# Changing a nanobody's side chains against a four helix bundle protein

The target is a four helix bundle protein from Bacteroidota.

Target sequence: MRDYQKLDVWKKSHLMVLYVYKFILPDFPAHEKYDLQSQVKRAAYSVPLNIVEGAGRRTEKDFAHFLDNALGSVQEMEYACFLAKDLEYLEESKYLEIYKMVGEVKAMLIGLIKHLRP

Starting nanobody, numbered sequentially rather than by an antibody scheme: QLQLVESGGGLVQAGGSLRLSCTASGFAQIMGWFRQGPGKEREFVASIDIIRDTTYYADSVKGRFTISRDNAKNTLYLQMNSLKSEDTAVYYCAAIEFYLYNSPVKREDFQYWGKGTRVTVSS

Here is the predicted structure of the unmutated complex.
Amino acid sequence: MRDYQKLDVWKKSHLMVLYVYKFILPDFPAHEKYDLQSQVKRAAYSVPLNIVEGAGRRTEKDFAHFLDNALGSVQEMEYACFLAKDLEYLEESKYLEIYKMVGEVKAMLIGLIKHLRP
Amino acid sequence: QLQLVESGGGLVQAGGSLRLSCTASGFAQIMGWFRQGPGKEREFVASIDIIRDTTYYADSVKGRFTISRDNAKNTLYLQMNSLKSEDTAVYYCAAIEFYLYNSPVKREDFQYWGKGTRVTVSS
């Protein structure tokens, strides 16, 4: 069983979630509370949760499966943040920052998955 | 690699004011200022935790210095008022990407450092 706290991808995804909660979620209008805001929120925290669950698995096959789920969640969040920017809920600087964080997490997930799947 | 670039140093008379800036290439949870005077070790000045909204100051600068941040520009500021000759130092910007622990941040926890900006306070 892996210590997820030693995984760089977990560390980066955790920071990404903190940024989303602190700077992204508050910008949504009230009418999105149960719609787009909820989707961004769920996609965000699902990334490190899948990494954590995968780290608890015995096999690299199972670990990689959960990392696939994390990758799907980060891509969902990427689109939802882009949509929020196009709807003018997010200012450009906040969108660009979350875009960078997402890009880092995606790259790390892809690299780790490739390592686990010969 | 998070990069930090300081600016705003210079020569100022005692009792005067100066504002330092540090631009970061990306987001970091904790940013702070350290300084190194002639013949002295690098010492803590002030820090801010952007996620927890907390600030900390060394006793020697408390009430005279104010740390703040513009999150849109990833820019850290240090407003220095009532400057004294003992404030003469090279001031360094430093950062921690994220910090898991509840304990106070220590100098050795800082991962990224700027090259520094010189502040000289004349009497």
């Amino acid at each position: 069983m892996r210590d997820y706290q030693k995984l760089d991808v977990w560390k980066k995804s955790h920071l990404m979630v903190l940024y989303v909660y602190k700077f992204i979620l508050p910008d949504f209008p009230a009418h999105e509370k149960y719609d787009l805001q909820s989707q961004v929120k769920r996609a965000a925290y699902s990334v490190p949760l899948n990494i954590v669950e995968g780290a608890g698995r015995r096999t690299e096959k199972d670990f990689a499966h959960f990392l696939d789920n994390a990758l799907g969640s980060v891509q969902e969040m990427e689109y939802a943040c882009f949509l929020a920017k196009d709807l003018e809920y997010l200012e450009e600087s906040k969108y660009l920052e979350i875009y960078k964080m997402v890009g880092e997490v995606k790259a790390m997930l892809i690299g780790l998955i490739k390592h686990l799947r010969p | 690699q998070l990069q930090l670039v300081e600016s705003g140093g210079g020569l100022v008379q005692a009792g005067g004011s100066l504002r330092l800036s540090c631009t970061a290439s990306g987001f970091a949870q904790i940013m702070g200022w350290f300084r190194q005077g002639p013949g002295k070790e690098r010492e803590f000045v002030a820090s801010i935790d952007i996620i927890r909204d907390t600030t900390y100051y060394a006793d020697s600068v408390k009430g005279r210095f104010t740390i703040s941040r513009d999150n849109a520009k990833n820019t850290l500021y240090l407003q220095m008022n009532s400057l004294k000759s003992e404030d003469t130092a090279v001031y360094y910007c430093a950062a921690i990407e994220f910090y898991l622990y509840n304990s106070p941040v220590k100098r050795e926890d800082f991962q990224y450092w700027g090259k520094g900006t010189r502040v000289t306070v004349s009497s």

All structures and binding outcomes here are computed predictions, with no experimental measurements behind them.

## 1. E97I

The binder change E97I comes out behind the starting sequence in the prediction. Binder E97 forms a salt bridge with target K12, which an uncharged isoleucine cannot do. Losing that pairing is a plausible cause, though the variant cannot be placed reliably on the target. The starting design remains the parent sequence, the best so far and the basis for the next variant.

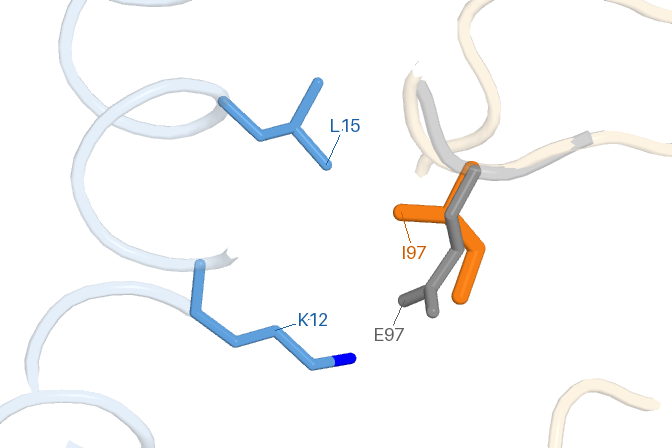
Binder change E97I near target K12 and L15, with the variant laid onto the earlier pose, the old side chain in gray, the new one in orange and target residues in blue. These views use one predicted model apiece and draw its polar contacts as dashes; the discussion ignores those that don't recur across predictions.

## 2. F27T/I50L

Predicted affinity is lower with F27T/I50L, and neither change is kept. In the parent sequence, binder F27 lies against target L15, Y19, F23, E97 and M101, and makes a backbone hydrogen bond to target E97. Binder I50 rests on target F23. A small, polar threonine seems a poor match for this mostly hydrophobic patch, but the variant's pose is uncertain, and this comparison cannot separate the two changes.

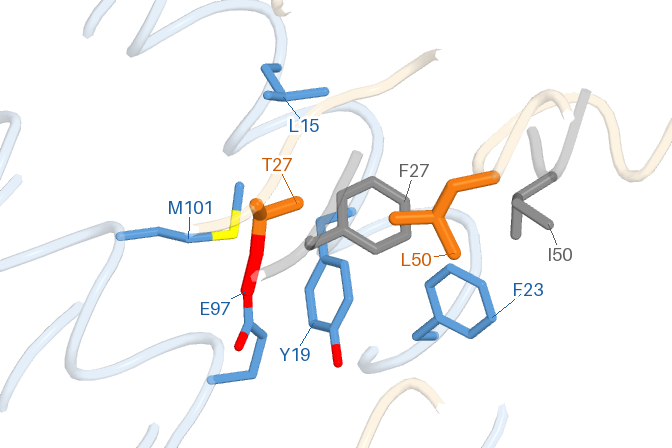
Binder changes F27T/I50L with target L15, Y19, F23, E97 and M101.

## 3. F27L

F27L falls behind the parent sequence in the prediction and is dropped. Leucine is still hydrophobic, but it lacks the broad ring that binder F27 presents to the patch around target Y19 and F23. No dependable pose emerges, so it is only an inference that this site needs size and shape as well as hydrophobicity.

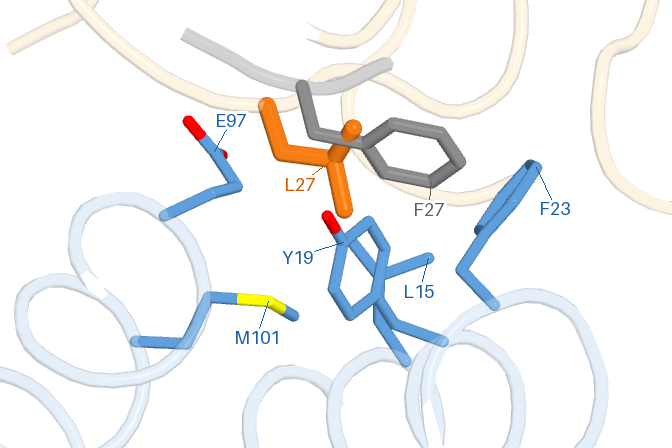
Binder change F27L with target L15, Y19, F23, E97 and M101.

## 4. I50L

On its own, I50L comes out ahead in the prediction and joins the parent sequence. Binder I50 sits against target F23, whereas L50 only grazes target K22 and F23, so the contacts do not explain the gain. The result does suggest that threonine was the liability in F27T/I50L.

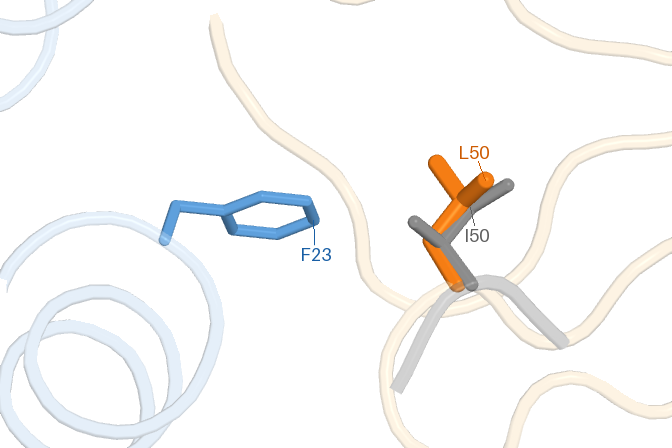
Binder change I50L beside target F23.

## 5. F27R

With F27R, predicted affinity is far lower, so the parent sequence keeps its phenylalanine. The change puts a flexible, charged side chain where a ring met target L15, Y19, F23 and M101. Arginine could in principle pair with target E97, but there is no trustworthy pose to show this. The cost of burying a charge among nonpolar groups is a likely explanation.

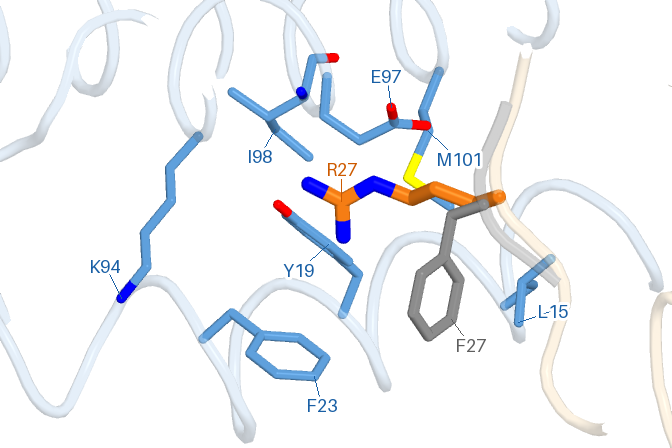
Binder change F27R, laid onto the earlier pose, with target L15, Y19, F23, K94, E97, I98 and M101.

## 6. L100I/Q111D

L100I/Q111D raises predicted affinity, and both changes are carried forward. Binder L100 only brushes target Q5 and W10, and I100 has no consistent contact with the target. Neither glutamine nor aspartate at binder position 111 has one either. The contacts offer no reason for the improvement, and neither change can be credited alone.

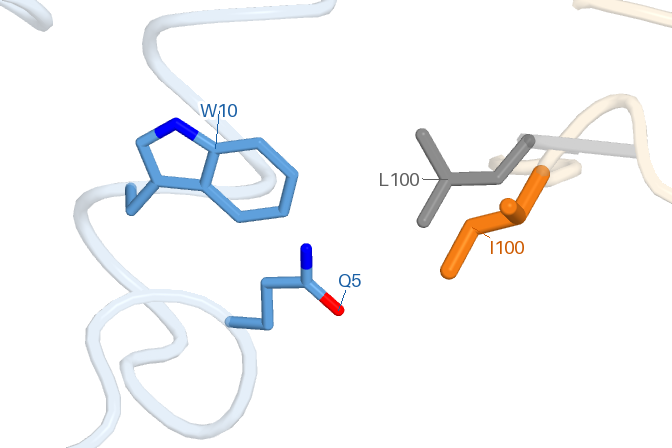
Binder change L100I with target Q5 and W10.

## 7. F98L

The prediction puts F98L ahead, making this variant the new parent sequence. Before the change, binder F98 contacts target W10, K11 and H14. L98 keeps these neighbors and also meets target L15, while elsewhere binder N71 loses its contact with target F23. A branched aliphatic side chain may fit this stretch of helix better than a flat ring. The same substitution lowered predicted affinity at binder position 27, so its value depends on the surroundings.

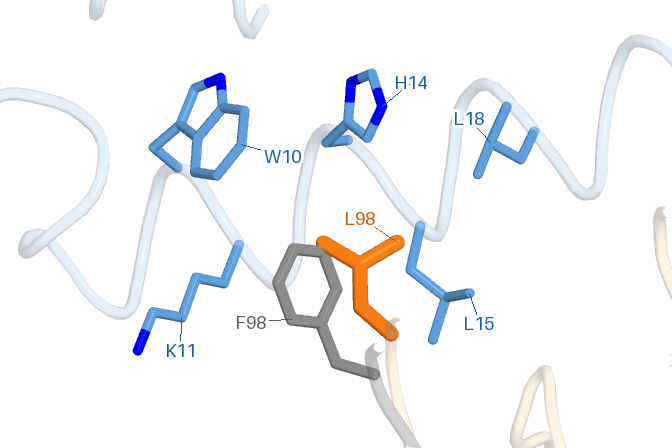
Binder change F98L with target W10, K11, H14, L15 and L18.

## 8. F27I

F27I has lower predicted affinity than the parent sequence and is set aside. Binder I27 still reaches target L15, Y19, E97 and M101, but it loses the contact with target F23 and the backbone hydrogen bond to target E97. Binder L50 now settles against target F23, apparently without making up the difference. Isoleucine may be too short to span the patch as phenylalanine does.

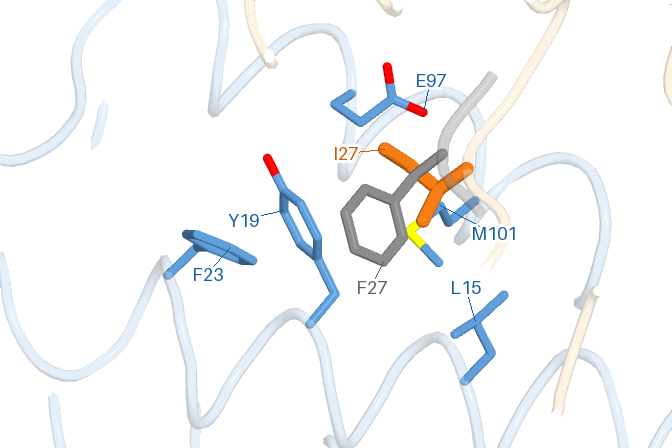
Binder change F27I with target L15, Y19, F23, E97 and M101.

## 9. F27T

As a single change, F27T comes out far behind in the prediction and is discarded. Binder T27 keeps the backbone hydrogen bond to target E97 and also hydrogen bonds to it through the side chain, but the ring's packing is gone. Binder L50 gains contact with target F23, while binder I51 loses contact with target K22. Added hydrogen bonding seems a poor trade for covering a hydrophobic surface, perhaps because polar groups already find good partners in water.

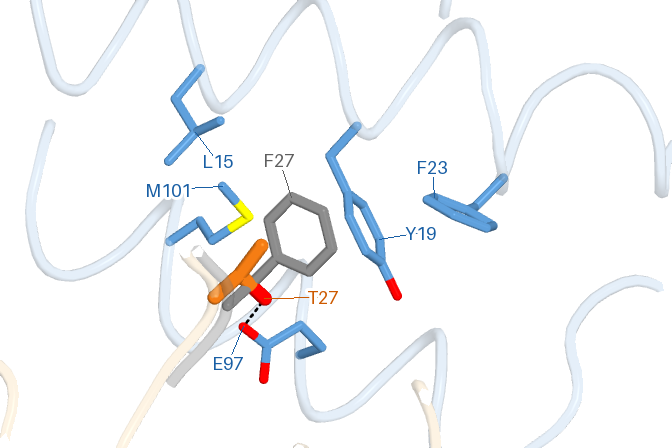
Binder change F27T with target L15, Y19, F23, E97 and M101.

## 10. D53I/E97R

Predicted affinity drops sharply with D53I/E97R, leaving the parent sequence as it is. The salt bridges from binder D53 to target K22 and from binder E97 to target K12 both disappear. Binder I53 makes only glancing contact with target K22. Binder R97 brings a positive charge close to target K12, although it pairs with target E97 and E104 in a shifted pose.

In that pose, binder Q29, L98 and I100 gain contacts with target L15, M101 and K12, respectively. Binder F27 leaves target L15, and the backbone hydrogen bonds from binder S25 to target K100 and from binder F27 to target E97 are lost. The new contacts apparently do not replace the old ones, though the loss cannot be assigned to either change alone.

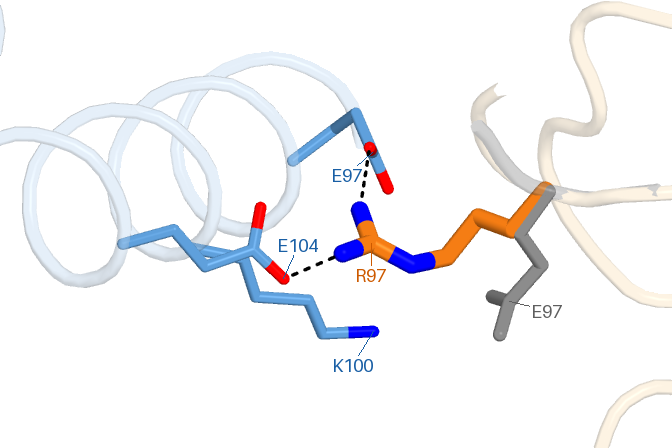
Binder change E97R with target E97, K100 and E104, the old binder laid onto the new pose.

## 11. E97D

E97D comes out about level in the prediction, and the parent sequence retains glutamate. Binder D97 forms a salt bridge with target K12 just as the longer glutamate does. Taken with E97I, this suggests that negative charge matters more here than exact reach.

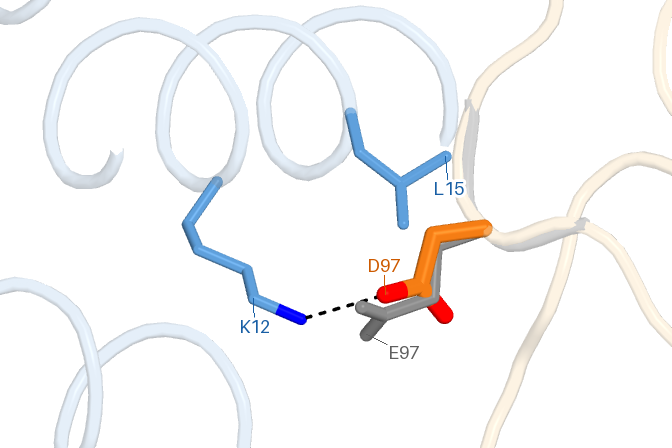
Binder change E97D with target K12 and L15.

## 12. D53Q

D53Q lowers predicted affinity and is not adopted. Binder D53 pairs with target K22, whereas Q53 finds no lasting partner on the target. Glutamine can make hydrogen bonds but is neutral, so polarity alone appears insufficient beside this lysine.

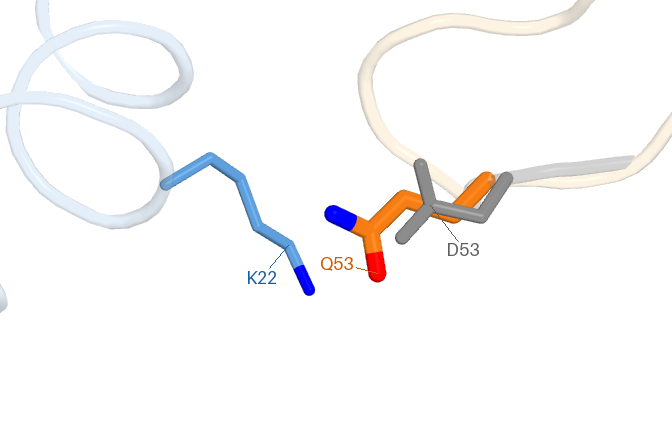
Binder change D53Q beside target K22.

## 13. I51E

The I51E variant lands far behind in the prediction, so isoleucine stays. Binder I51 nestles against target L18 and K22, and the variant has no reliable pose for comparison. An acid near a lysine can look attractive, but much of a lysine side chain is hydrocarbon. Together with target L18, it probably offers a nonpolar surface that suits glutamate badly.

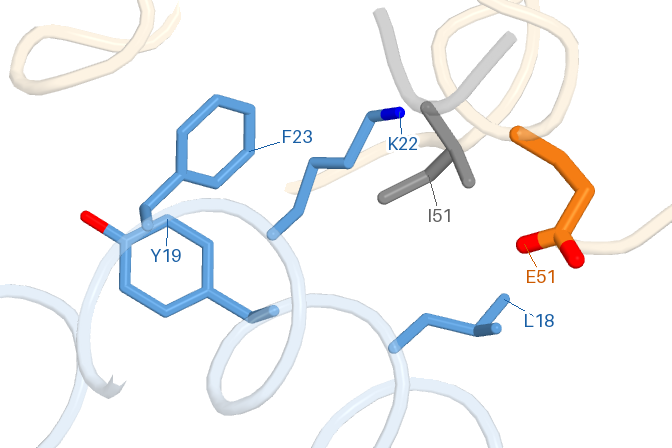
Binder change I51E with target L18, Y19, K22 and F23.

## 14. I51Y

For I51Y, predicted affinity is much lower, and the parent sequence is unchanged. Binder Y51 holds on to target L18 but loses target K22. Elsewhere, binder N71 regains contact with target F23, and binder F27 no longer packs against target E97. The bulky ring may fit poorly in the space that isoleucine fills, disturbing other parts of the interface.

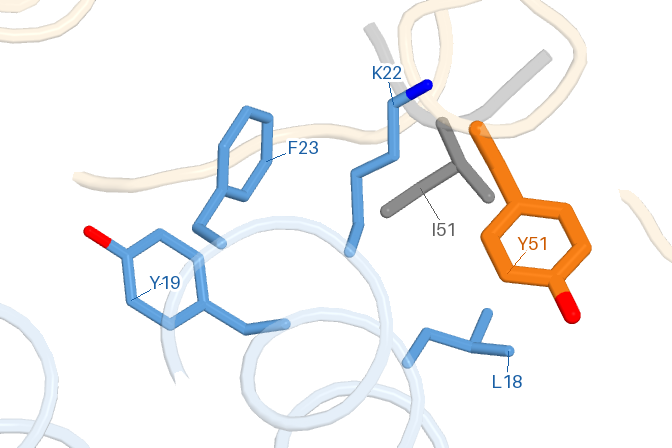
Binder change I51Y with target L18, Y19, K22 and F23.

## 15. I51V/L98K

I51V/L98K trails the parent sequence by a wide margin in the prediction and is not kept. Valine shortens the binder side chain that meets target L18 and K22. Lysine introduces a positive charge where binder L98 lies against target W10, K11, H14 and L15. Reduced packing or repulsion from target K11 could contribute, but the variant's placement is uncertain and neither change is tested alone.

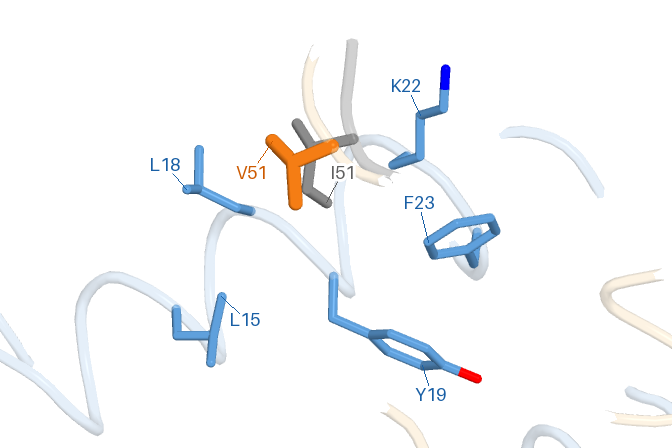
Binder change I51V with target L15, L18, Y19, K22 and F23.

## The final design and what the target wants

The best design overall comes from variant 7 and carries I50L/F98L/L100I/Q111D. It comes out far ahead of the starting nanobody in the prediction, and its interface is modelled with moderate confidence.

Final sequence: QLQLVESGGGLVQAGGSLRLSCTASGFAQIMGWFRQGPGKEREFVASIDLIRDTTYYADSVKGRFTISRDNAKNTLYLQMNSLKSEDTAVYYCAAIELYIYNSPVKREDFDYWGKGTRVTVSS

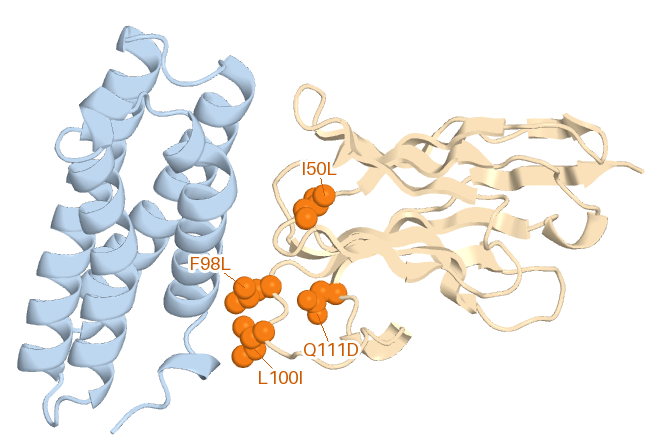
The whole final complex, with the target in pale blue, the binder in pale orange and the side chains changed by I50L/F98L/L100I/Q111D as orange spheres.

The predictions favor well-fitted hydrophobic side chains along the target's helices. Binder position 27 does best with phenylalanine, which spans target L15, Y19, F23, E97 and M101. Position 51 does best with isoleucine against target L18 and K22, and position 98 prefers leucine to phenylalanine against target W10, K11, H14 and L15.

They also favor acids opposite the target's lysines: binder D53 for target K22, and glutamate or aspartate at binder position 97 for target K12. Backbone hydrogen bonds from binder S25 to target K100 and from binder F27 to target E97 complete the modelled interface. Binder L50 and the pair I100 and D111 are favored too, for reasons the contacts leave open.

The changes to avoid, by these predictions, are smaller or charged replacements for binder F27, an acid or a bulky ring in place of binder I51, and the loss of either salt bridge. Valine at binder position 51 and lysine at 98 are disfavored together, with their separate effects unknown.